User: The target is a diguanylate phosphodiesterase from Sulfobacillus. Where does my 71-residue minibinder sit on it?

Target: MATTNRMIKRFQQLMETDTGIRTVFQPVMPLTGSTPIGYEALSRGPSPWLAKPAELFRMARELGQSAILDRLCFRTALKNFRAQAATESLLFINVLPESLESRHIAAAQVAEWAHQADVSPKQIVLEITEEPVHDWPGFMQAVDQFRYYGMRLALDDVGSGHSNFVMLSDLLPDYVKLDWQFVRLTRMRPVRQLLVEALVRFADQIGSQIVAEGIESREDAEVFQLLGVPLGQGFYYHQSA

Starting binder: MKLSEKEIYSRLKNLPSKAFKDLFRYLVKAYKKVSKDDDDPEDKEFVKKLMRNVYEVTGDDELKDIFDELD

Predicted starting complex, target first:
């Protein structure tokens, strides 16, 4: 989509204030129960031009402001979370590796934001995207500091055809999220079911739990439950917001 | 239990390698089963892509040798 001067102006106004980003919370559900373990924070920009996260972050990348936007979205999610969830609910917050490497989102600052929002750091799960990491030692040092405060990690978009097994081996995340396209095909494709079983065994060995994204039907949820997947997300689990 | 920093590092460093080896072995079994039952080229290629990712991440030449001998 081509960037227009109007879109740039709206984005710059958004970055100058903290009133244009809002957060929608999607439940993360055990496949064997009805109570969410927590919620994923999904950022929304102003309508109609920047409403979707993909467009919002594409604009930020074009303007060299990805980490600044990421920080704004992260802080907004924390501020809005207390009204959303029970005291012990987990909060999954998306974060770019770039934001951690640059310290735009730093562990001590996140702990302070969490305190201000009456959220324990132990409730926070950093959902790390499969974007490139340019300084591995610095990135891992940042991750270690988040874990020192009791925060957990999730790795996103596993199974998208170019899986980032390097990040799996180096991070040893607490959660591994299966890509929605991989999830969508599993009920109808026997090979996908075999692969989900293999990934469940792998996750168990490294101390991770699998989250199947994009579950849209009871039939899909039942397949993943039988394959041993513990957690799911998707429209099937949505309640009225 | 109080482990030294070296002991903790050694446990964590070796865990992914074992888990990736076990994953690779399961992927080989899945490939052979798909080849035997359905022999679907798209499914076989998808499994091979995952196996390739595993041996590339681990740098394990024995896994690559097994991969090269699948067909």
């Amino acid at each position: 989509m081509a960037t227009t001067n109007r879109m740039i102006k709206r984005f710059q106004q958004l970055m100058e204030t903290d009133t244009g980003i809002r957060t929608v919370f999607q439940p993360v559900m055990p496949l064997t129960g009805s109570t969410p373990i927590g919620y994923e924070a999904l950022s929304r920009g102003p309508s109609p031009w920047l409403a979707k996260p993909a467009e919002l972050f594409r604009m930020a990348r074009e303007l060299g402001q990805s980490a600044i936007l990421d920080r704004l979205c992260f802080r907004t999610a924390l501020k809005n979370f207390r009204a959303q969830a029970a005291t012990e609910s987990l909060l999954f917050i998306n974060v770019l590796p770039e934001s951690l490497e640059s310290r735009h989102i730093a562990a001590a600052q996140v702990a302070e934001w969490a305190h201000q929002a009456d959220v324990s750091p132990k409730q926070i799960v950093l959902e790390i995207t499969e974007e490139p990491v340019h300084d591995w030692p610095g990135f891992m040092q940042a991750v270690d500091q988040f874990r020192y405060y009791g925060m957990r990690l999730a790795l996103d978009d596993v199974g998208s055809g170019h899986s980032n097994f390097v990040m799996l081996s180096d991070l040893l995340p607490d959660y591994v999220k299966l890509d929605w396209q991989f999830v969508r095909l599993t009920r109808m494709r026997p090979v996908r079911q075999l692969l989900v079983e293999a990934l469940v065994r792998f996750a168990d060995q490294i101390g991770s739990q699998i989250v199947a994204e994009g579950i849209e039907s009871r039939e899909d949820a039942e397949v993943f439950q039988l394959l041993g997947v513990p957690l799911g997300q998707g429209f099937y689990y949505h309640q009225s917001a | 239990m109080k482990l030294s920093e070296k002991e903790i590092y050694s446990r964590l460093k070796n865990l992914p390698s074992k888990a990736f080896k076990d994953l690779f072995r399961y992927l080989v079994k899945a490939y052979k089963k798909v080849s035997k039952d359905d022999d679907d080229p798209e499914d076989k290629e998808f499994v091979k892509k995952l196996m390739r990712n595993v041996y590339e991440v681990t740098g394990d030449d024995e896994l690559k040798d097994i991969f090269d001998e699948l067909d």

Model: Two binder helices cover a mostly helical, hydrophobic patch that includes target F165, L195 and F202, bordered by R189, R192 and R201. The complexes are computer models, so every structure and binding outcome here is predicted rather than measured.

User: Round one changes the binder from F to I at position 46 and V to L at position 57. What happens?

Model: Binder F46 rests against target F182, R192 and L195, and V57 against target F165 and V166. The pair is predicted to impair binding, so the starting design stays. L57 adds target S169, and binder Y26 and E42 gain contacts, but I46 only grazes its partners. Losing the ring's reach probably outweighs those gains.

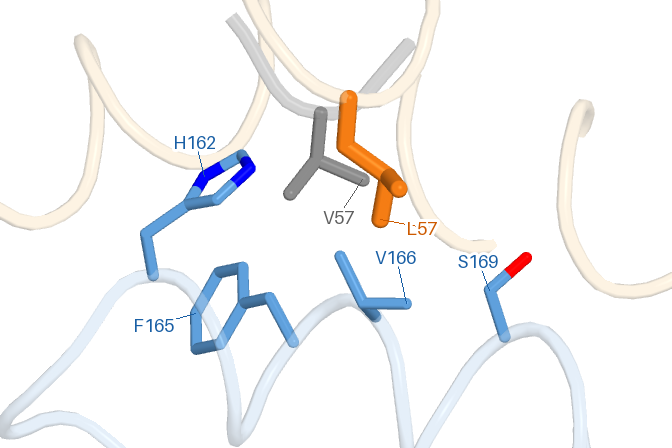
V to L at position 57, old side chain gray and new orange, with target F165, V166 and S169 in blue. These views use one predicted model apiece and draw its polar contacts as dashes; the text goes by what most predictions agree on, which may be fewer bonds.

User: What about F to Q at position 20 and Y to L at position 26?

Model: Binder F20 sits among target F165, S169 and F202, while Y26 meets target A198 and R201. These edits are predicted to impair binding severely. The binder cannot be placed reliably, perhaps because glutamine poorly replaces a ring between two aromatics.

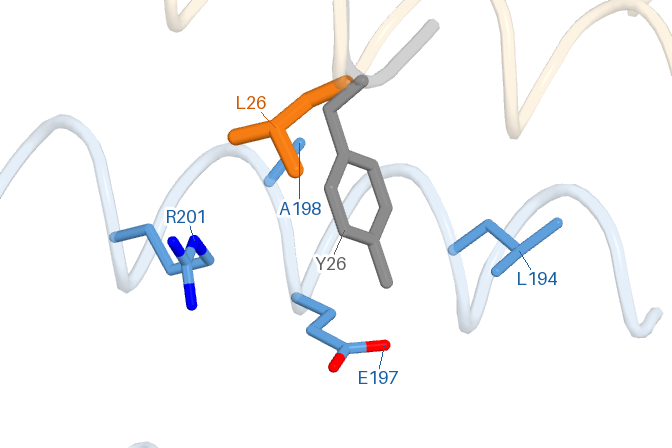
Y to L at position 26, beside target A198 and R201.

User: And F to V at position 20 with V to M at position 34?

Model: Binder F20 touches both of those target phenylalanines, and V34 touches target V191. A large impairment of binding is predicted, with no dependable arrangement. Valine may leave a gap, or methionine may crowd its neighbor.

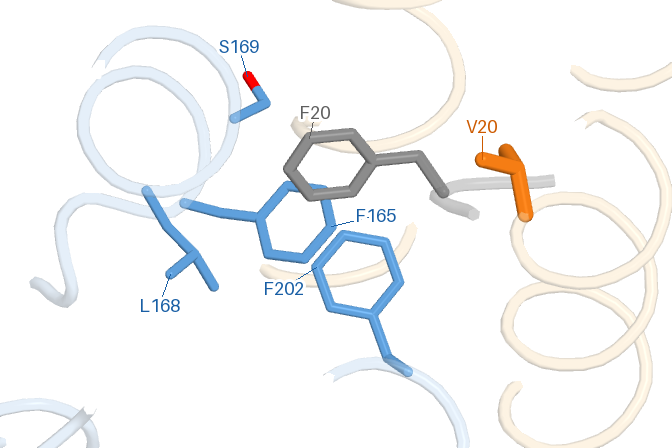
F to V at position 20, with target F165, S169 and F202.

User: F to L at position 20 and D to Y at position 43?

Model: Binder F20 has the same partners, and D43 forms a salt bridge with target R189 and touches V191. This too is predicted to impair binding greatly. The new contacts are uncertain, but losing either the ring or the charge pair could contribute.

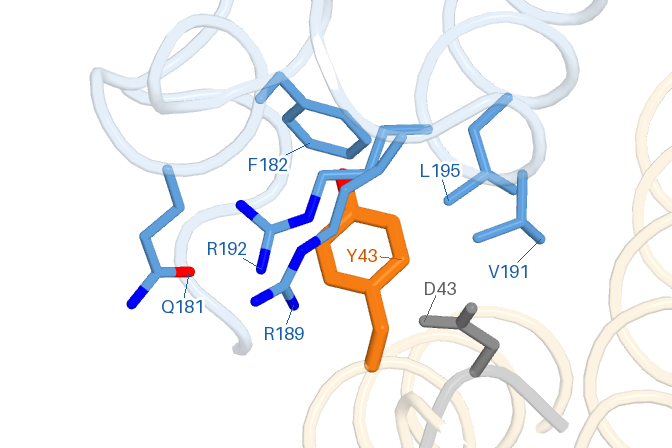
D to Y at position 43, near target R189, V191 and R192.

User: How about L to F at position 15 and P to L at position 16?

Model: Binder L15 only brushes target Q205 and I206, as P16 does target S169. The edits are predicted to improve binding, making this the best design so far. F15 settles against Q205 and I206, and L16 reaches target L172. Larger hydrophobic side chains may fill this edge better, and removing proline may steady the helix.

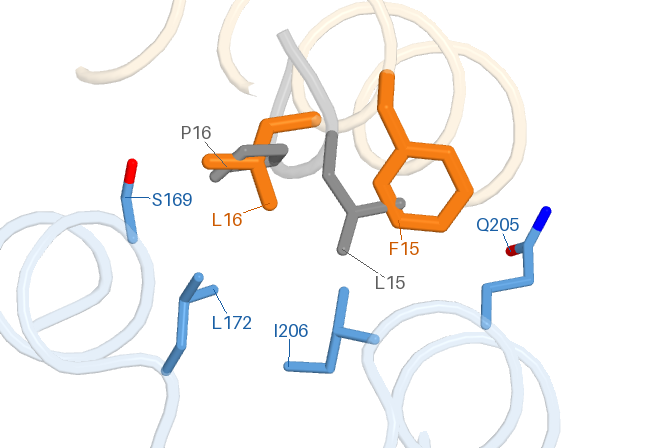
L to F at position 15 and P to L at position 16, with target L172, Q205 and I206.

User: From there, D to N at position 40 and V to F at position 54?

Model: D40, in the binder's loop, pairs with target R189, and V54 lies against target F165. The prediction is sharply impaired binding, without a trustworthy placement. The new ring may collide with F165, and asparagine lacks the charge for a salt bridge.

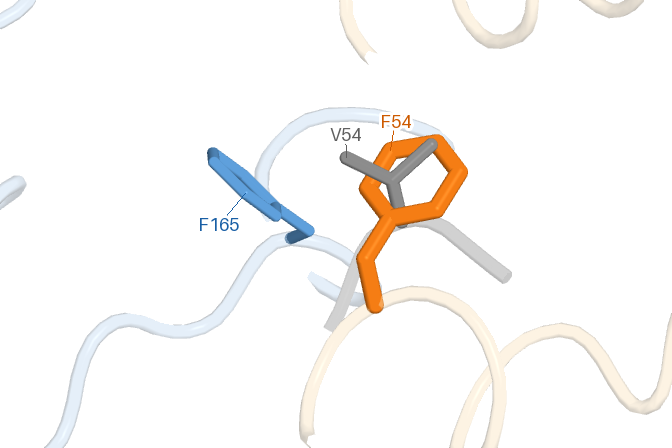
V to F at position 54, overlaid on the earlier design's pose beside target F165.

User: What do F to Y at position 20 and D to T at position 22 do?

Model: Binder F20 contacts target F165, S169 and F202, and D22 hydrogen-bonds to target Q205. Together the edits are predicted to impair binding. Y20 keeps those neighbors and adds a hydrogen bond to the F165 backbone, while T22 makes no lasting contact. The new bond may not repay burying a hydroxyl and releasing Q205.

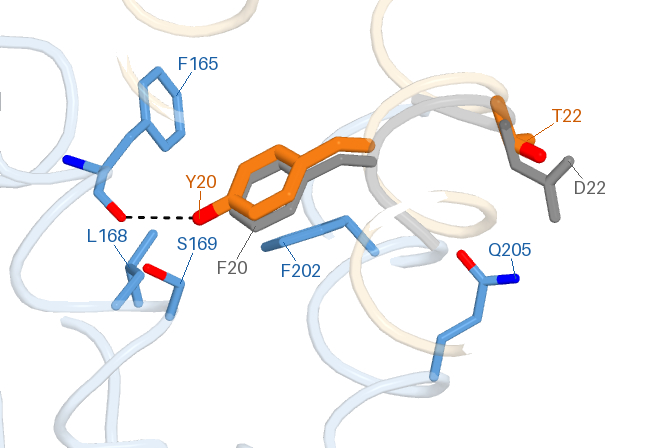
F to Y at position 20 and D to T at position 22, with target F165, F202 and Q205.

User: F to M at position 20 with F to S at position 46?

Model: Binder F20 lies by target F165 and F202, and F46 by target G159, F182, R192 and L195. Replacing both is predicted to impair binding heavily. No reliable complex emerges, plausibly because too much hydrophobic surface disappears.

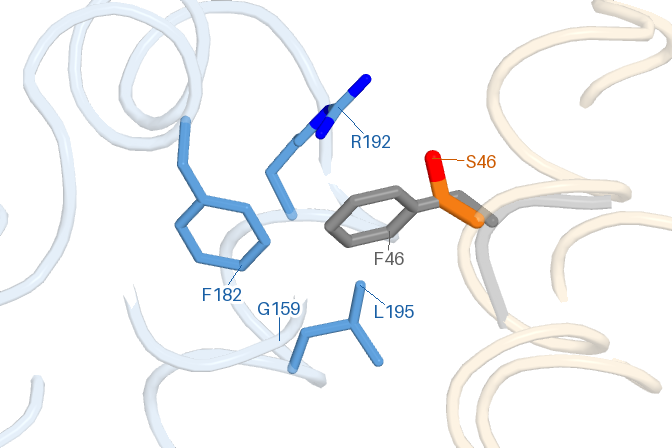
F to S at position 46, among target F182, R192 and L195.

User: And F to Q at position 15 with F to M at position 20?

Model: Binder F15 covers target Q205 and I206, and F20 has its usual partners. Predicted binding is essentially unchanged, so neither edit is kept. Q15 loses steady contact, M20 holds target F165 and F202, and binder L16 picks up target S169. Flexible methionine apparently can substitute here, which casts suspicion on the previous round's serine.

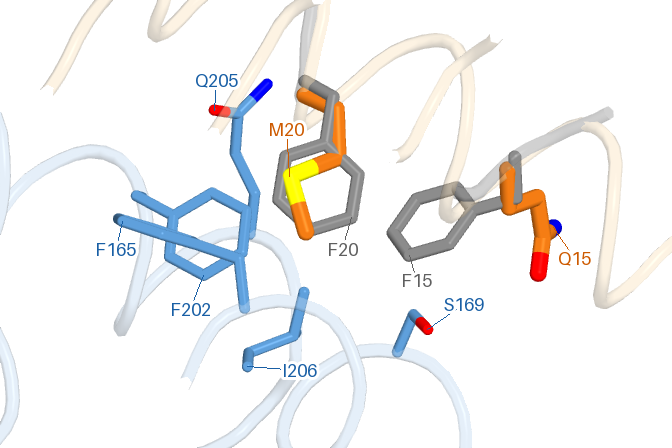
F to M at position 20 and F to Q at position 15, with target F165, F202, Q205 and I206.

User: What about A to V at position 19 and F to I at position 20?

Model: Binder A19 nestles against target F202 and Q205, and F20 shares F202. The combination is predicted to impair binding drastically and leaves the placement unresolved. Valine may need too much room, and both replacements branch near the backbone, which tends to suit helices poorly.

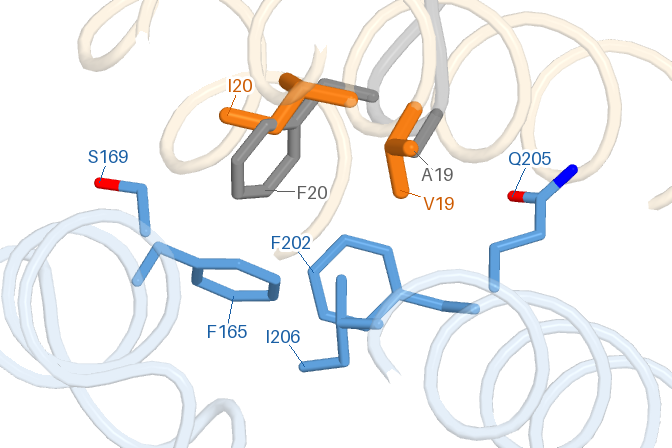
A to V at position 19 and F to I at position 20, with target F165, F202 and Q205.

User: L to F at position 23 and L to D at position 50?

Model: Binder L23 touches target F165, A198 and F202, and L50 touches target F165 and L195. Impaired binding is predicted. F23 adds target L199 and L16 adds target S169, but D50 loses L195. A charge in this oily patch is the likelier cost.

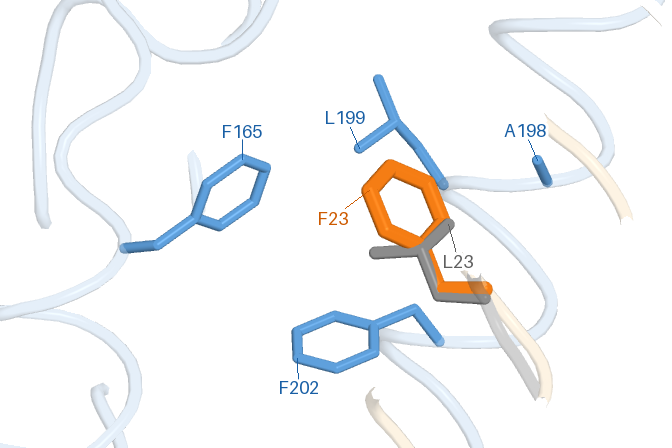
L to F at position 23, among target F165, A198, L199 and F202.

User: How do V to A at position 34 and N to Q at position 53 fare?

Model: Binder V34 meets target V191, and N53 meets target F165. This pair is predicted to improve binding and is carried forward. Q53 keeps F165, touches target H162 and hydrogen-bonds to the backbone of target G161. A34 retains V191, which binder K33 now also reaches, and binder A30 gains target L195. Glutamine's extra length probably helps it reach the target loop, while alanine may let the helix sit closer.

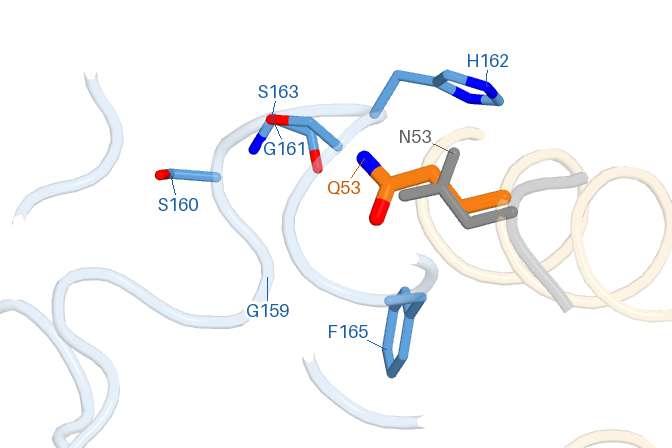
N to Q at position 53, beside target G161, H162 and F165.

User: Next, Y to D at position 26 and D to Y at position 40?

Model: Binder Y26 leans on target A198 and R201, and D40 forms a salt bridge with target R189. The edits are predicted to improve binding, giving a new best design so far. D26 keeps A198 and forms a salt bridge with R201. Y40 lies against R189, which now pairs with binder E42. Binder Q53 gains target S163, while binder L12 loosens from target L172. Matching both arginines with acids may explain the gain.

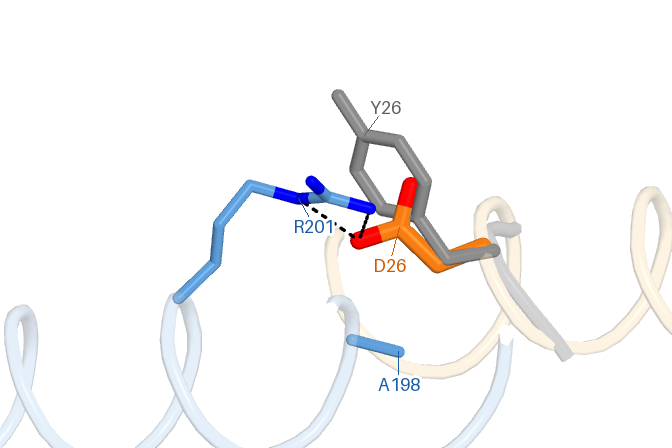
Y to D at position 26, with target A198 and R201.

User: L to I at position 12 and A to T at position 30?

Model: Binder L12 now only skims target L172, and A30 contacts target L194 and L195. Binding is predicted to stay about level, so both edits are dropped. I12 has no stable contact, T30 keeps both leucines, and binder K33 loses target V191. These shifts appear too minor to matter.

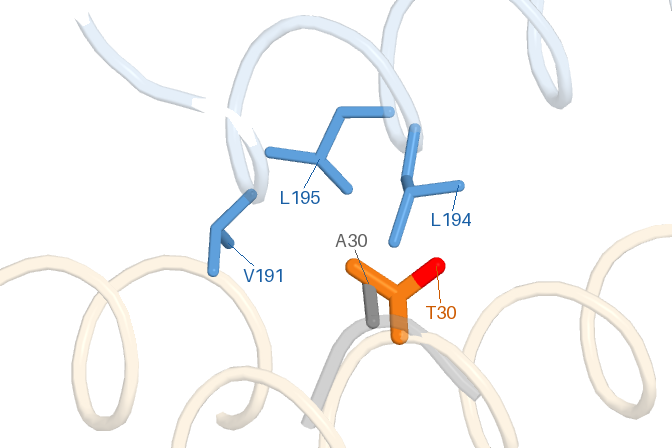
A to T at position 30, near target V191, L194 and L195.

User: K to N at position 2 and S to L at position 35?

Model: Neither binder residue consistently touches the target. Little change in binding is predicted, and the best design so far stands. The replacements make no steady contact either, which probably explains it.

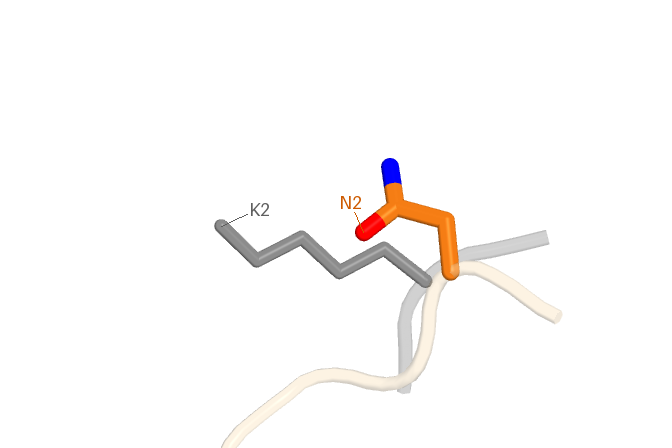
K to N at position 2, with no target residue close enough to draw.

User: What about L to R at position 23 and D to N at position 26?

Model: Binder L23 sits among target F165, A198 and F202, while D26 touches A198 and pairs with target R201. The edits are predicted to impair binding severely, leaving no credible placement. Arginine would likely bury a charge, and asparagine gives up the salt bridge.

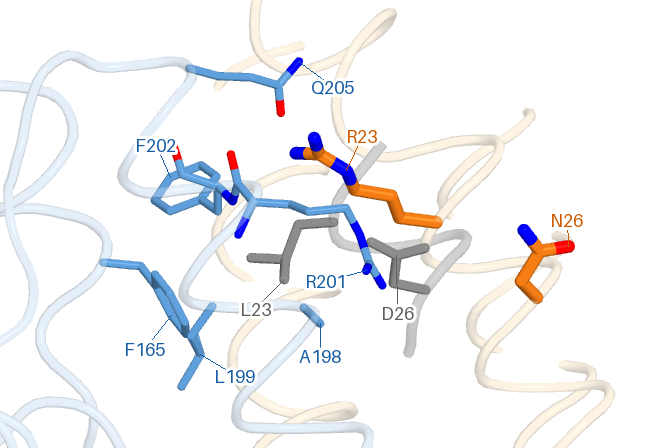
L to R at position 23 and D to N at position 26, overlaid on the earlier design's pose with target F165, R201 and F202.

User: And A to M at position 19 with A to R at position 34?

Model: Binder A19 adjoins target F202 and Q205, and A34 adjoins target V191. Binding is predicted to be greatly impaired. The new contacts cannot be trusted, but either long side chain may overfill a tight space.

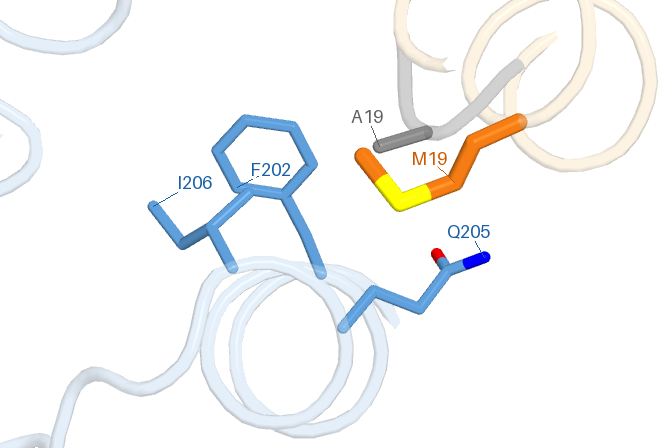
A to M at position 19, overlaid on the earlier design's pose with target F202, Q205 and I206.

User: Which design is best overall?

Model: The one from round thirteen, which carries F15, L16, D26, A34, Y40 and Q53. It is predicted to bind far better than the start, with a confidently modeled interface.

Final binder: MKLSEKEIYSRLKNFLSKAFKDLFRDLVKAYKKASKDDDYPEDKEFVKKLMRQVYEVTGDDELKDIFDELD

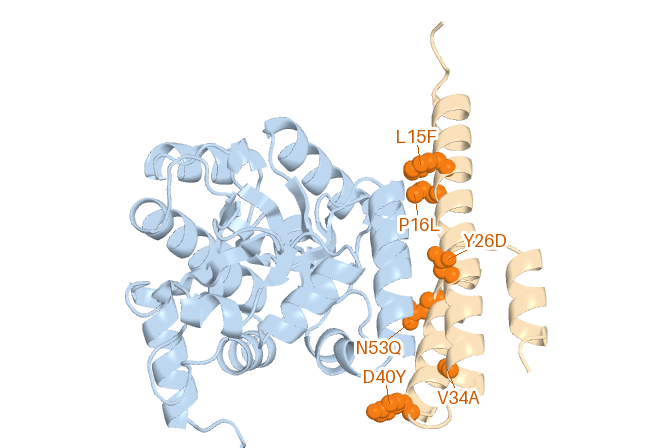
The final complex, target pale blue and binder pale orange, with side chains that differ from the start as orange spheres.

User: What does this target want from a binder?

Model: The predictions favor a hydrophobic center: binder F20 and L23 against target F165 and F202, binder F46, V47 and L50 around target L195, and binder V54 and V57 on F165. Phenylalanine appears to suit positions 20 and 46, though methionine at 20 is tolerated in one pairing. Small side chains seem best at 19 and 34.

At the rim, they favor larger hydrophobic residues at binder 15 and 16, glutamine at 53 reaching the target loop, and acids at 26, 42 and 43 facing the target's arginines, with binder Y40 alongside R189.

They argue against charges at binder 23 or 50, smaller residues at 46, aliphatic branching or polar groups at 20, and extra bulk at 19, 34 or 54. Because every round pairs two edits, these preferences for single positions remain inferences.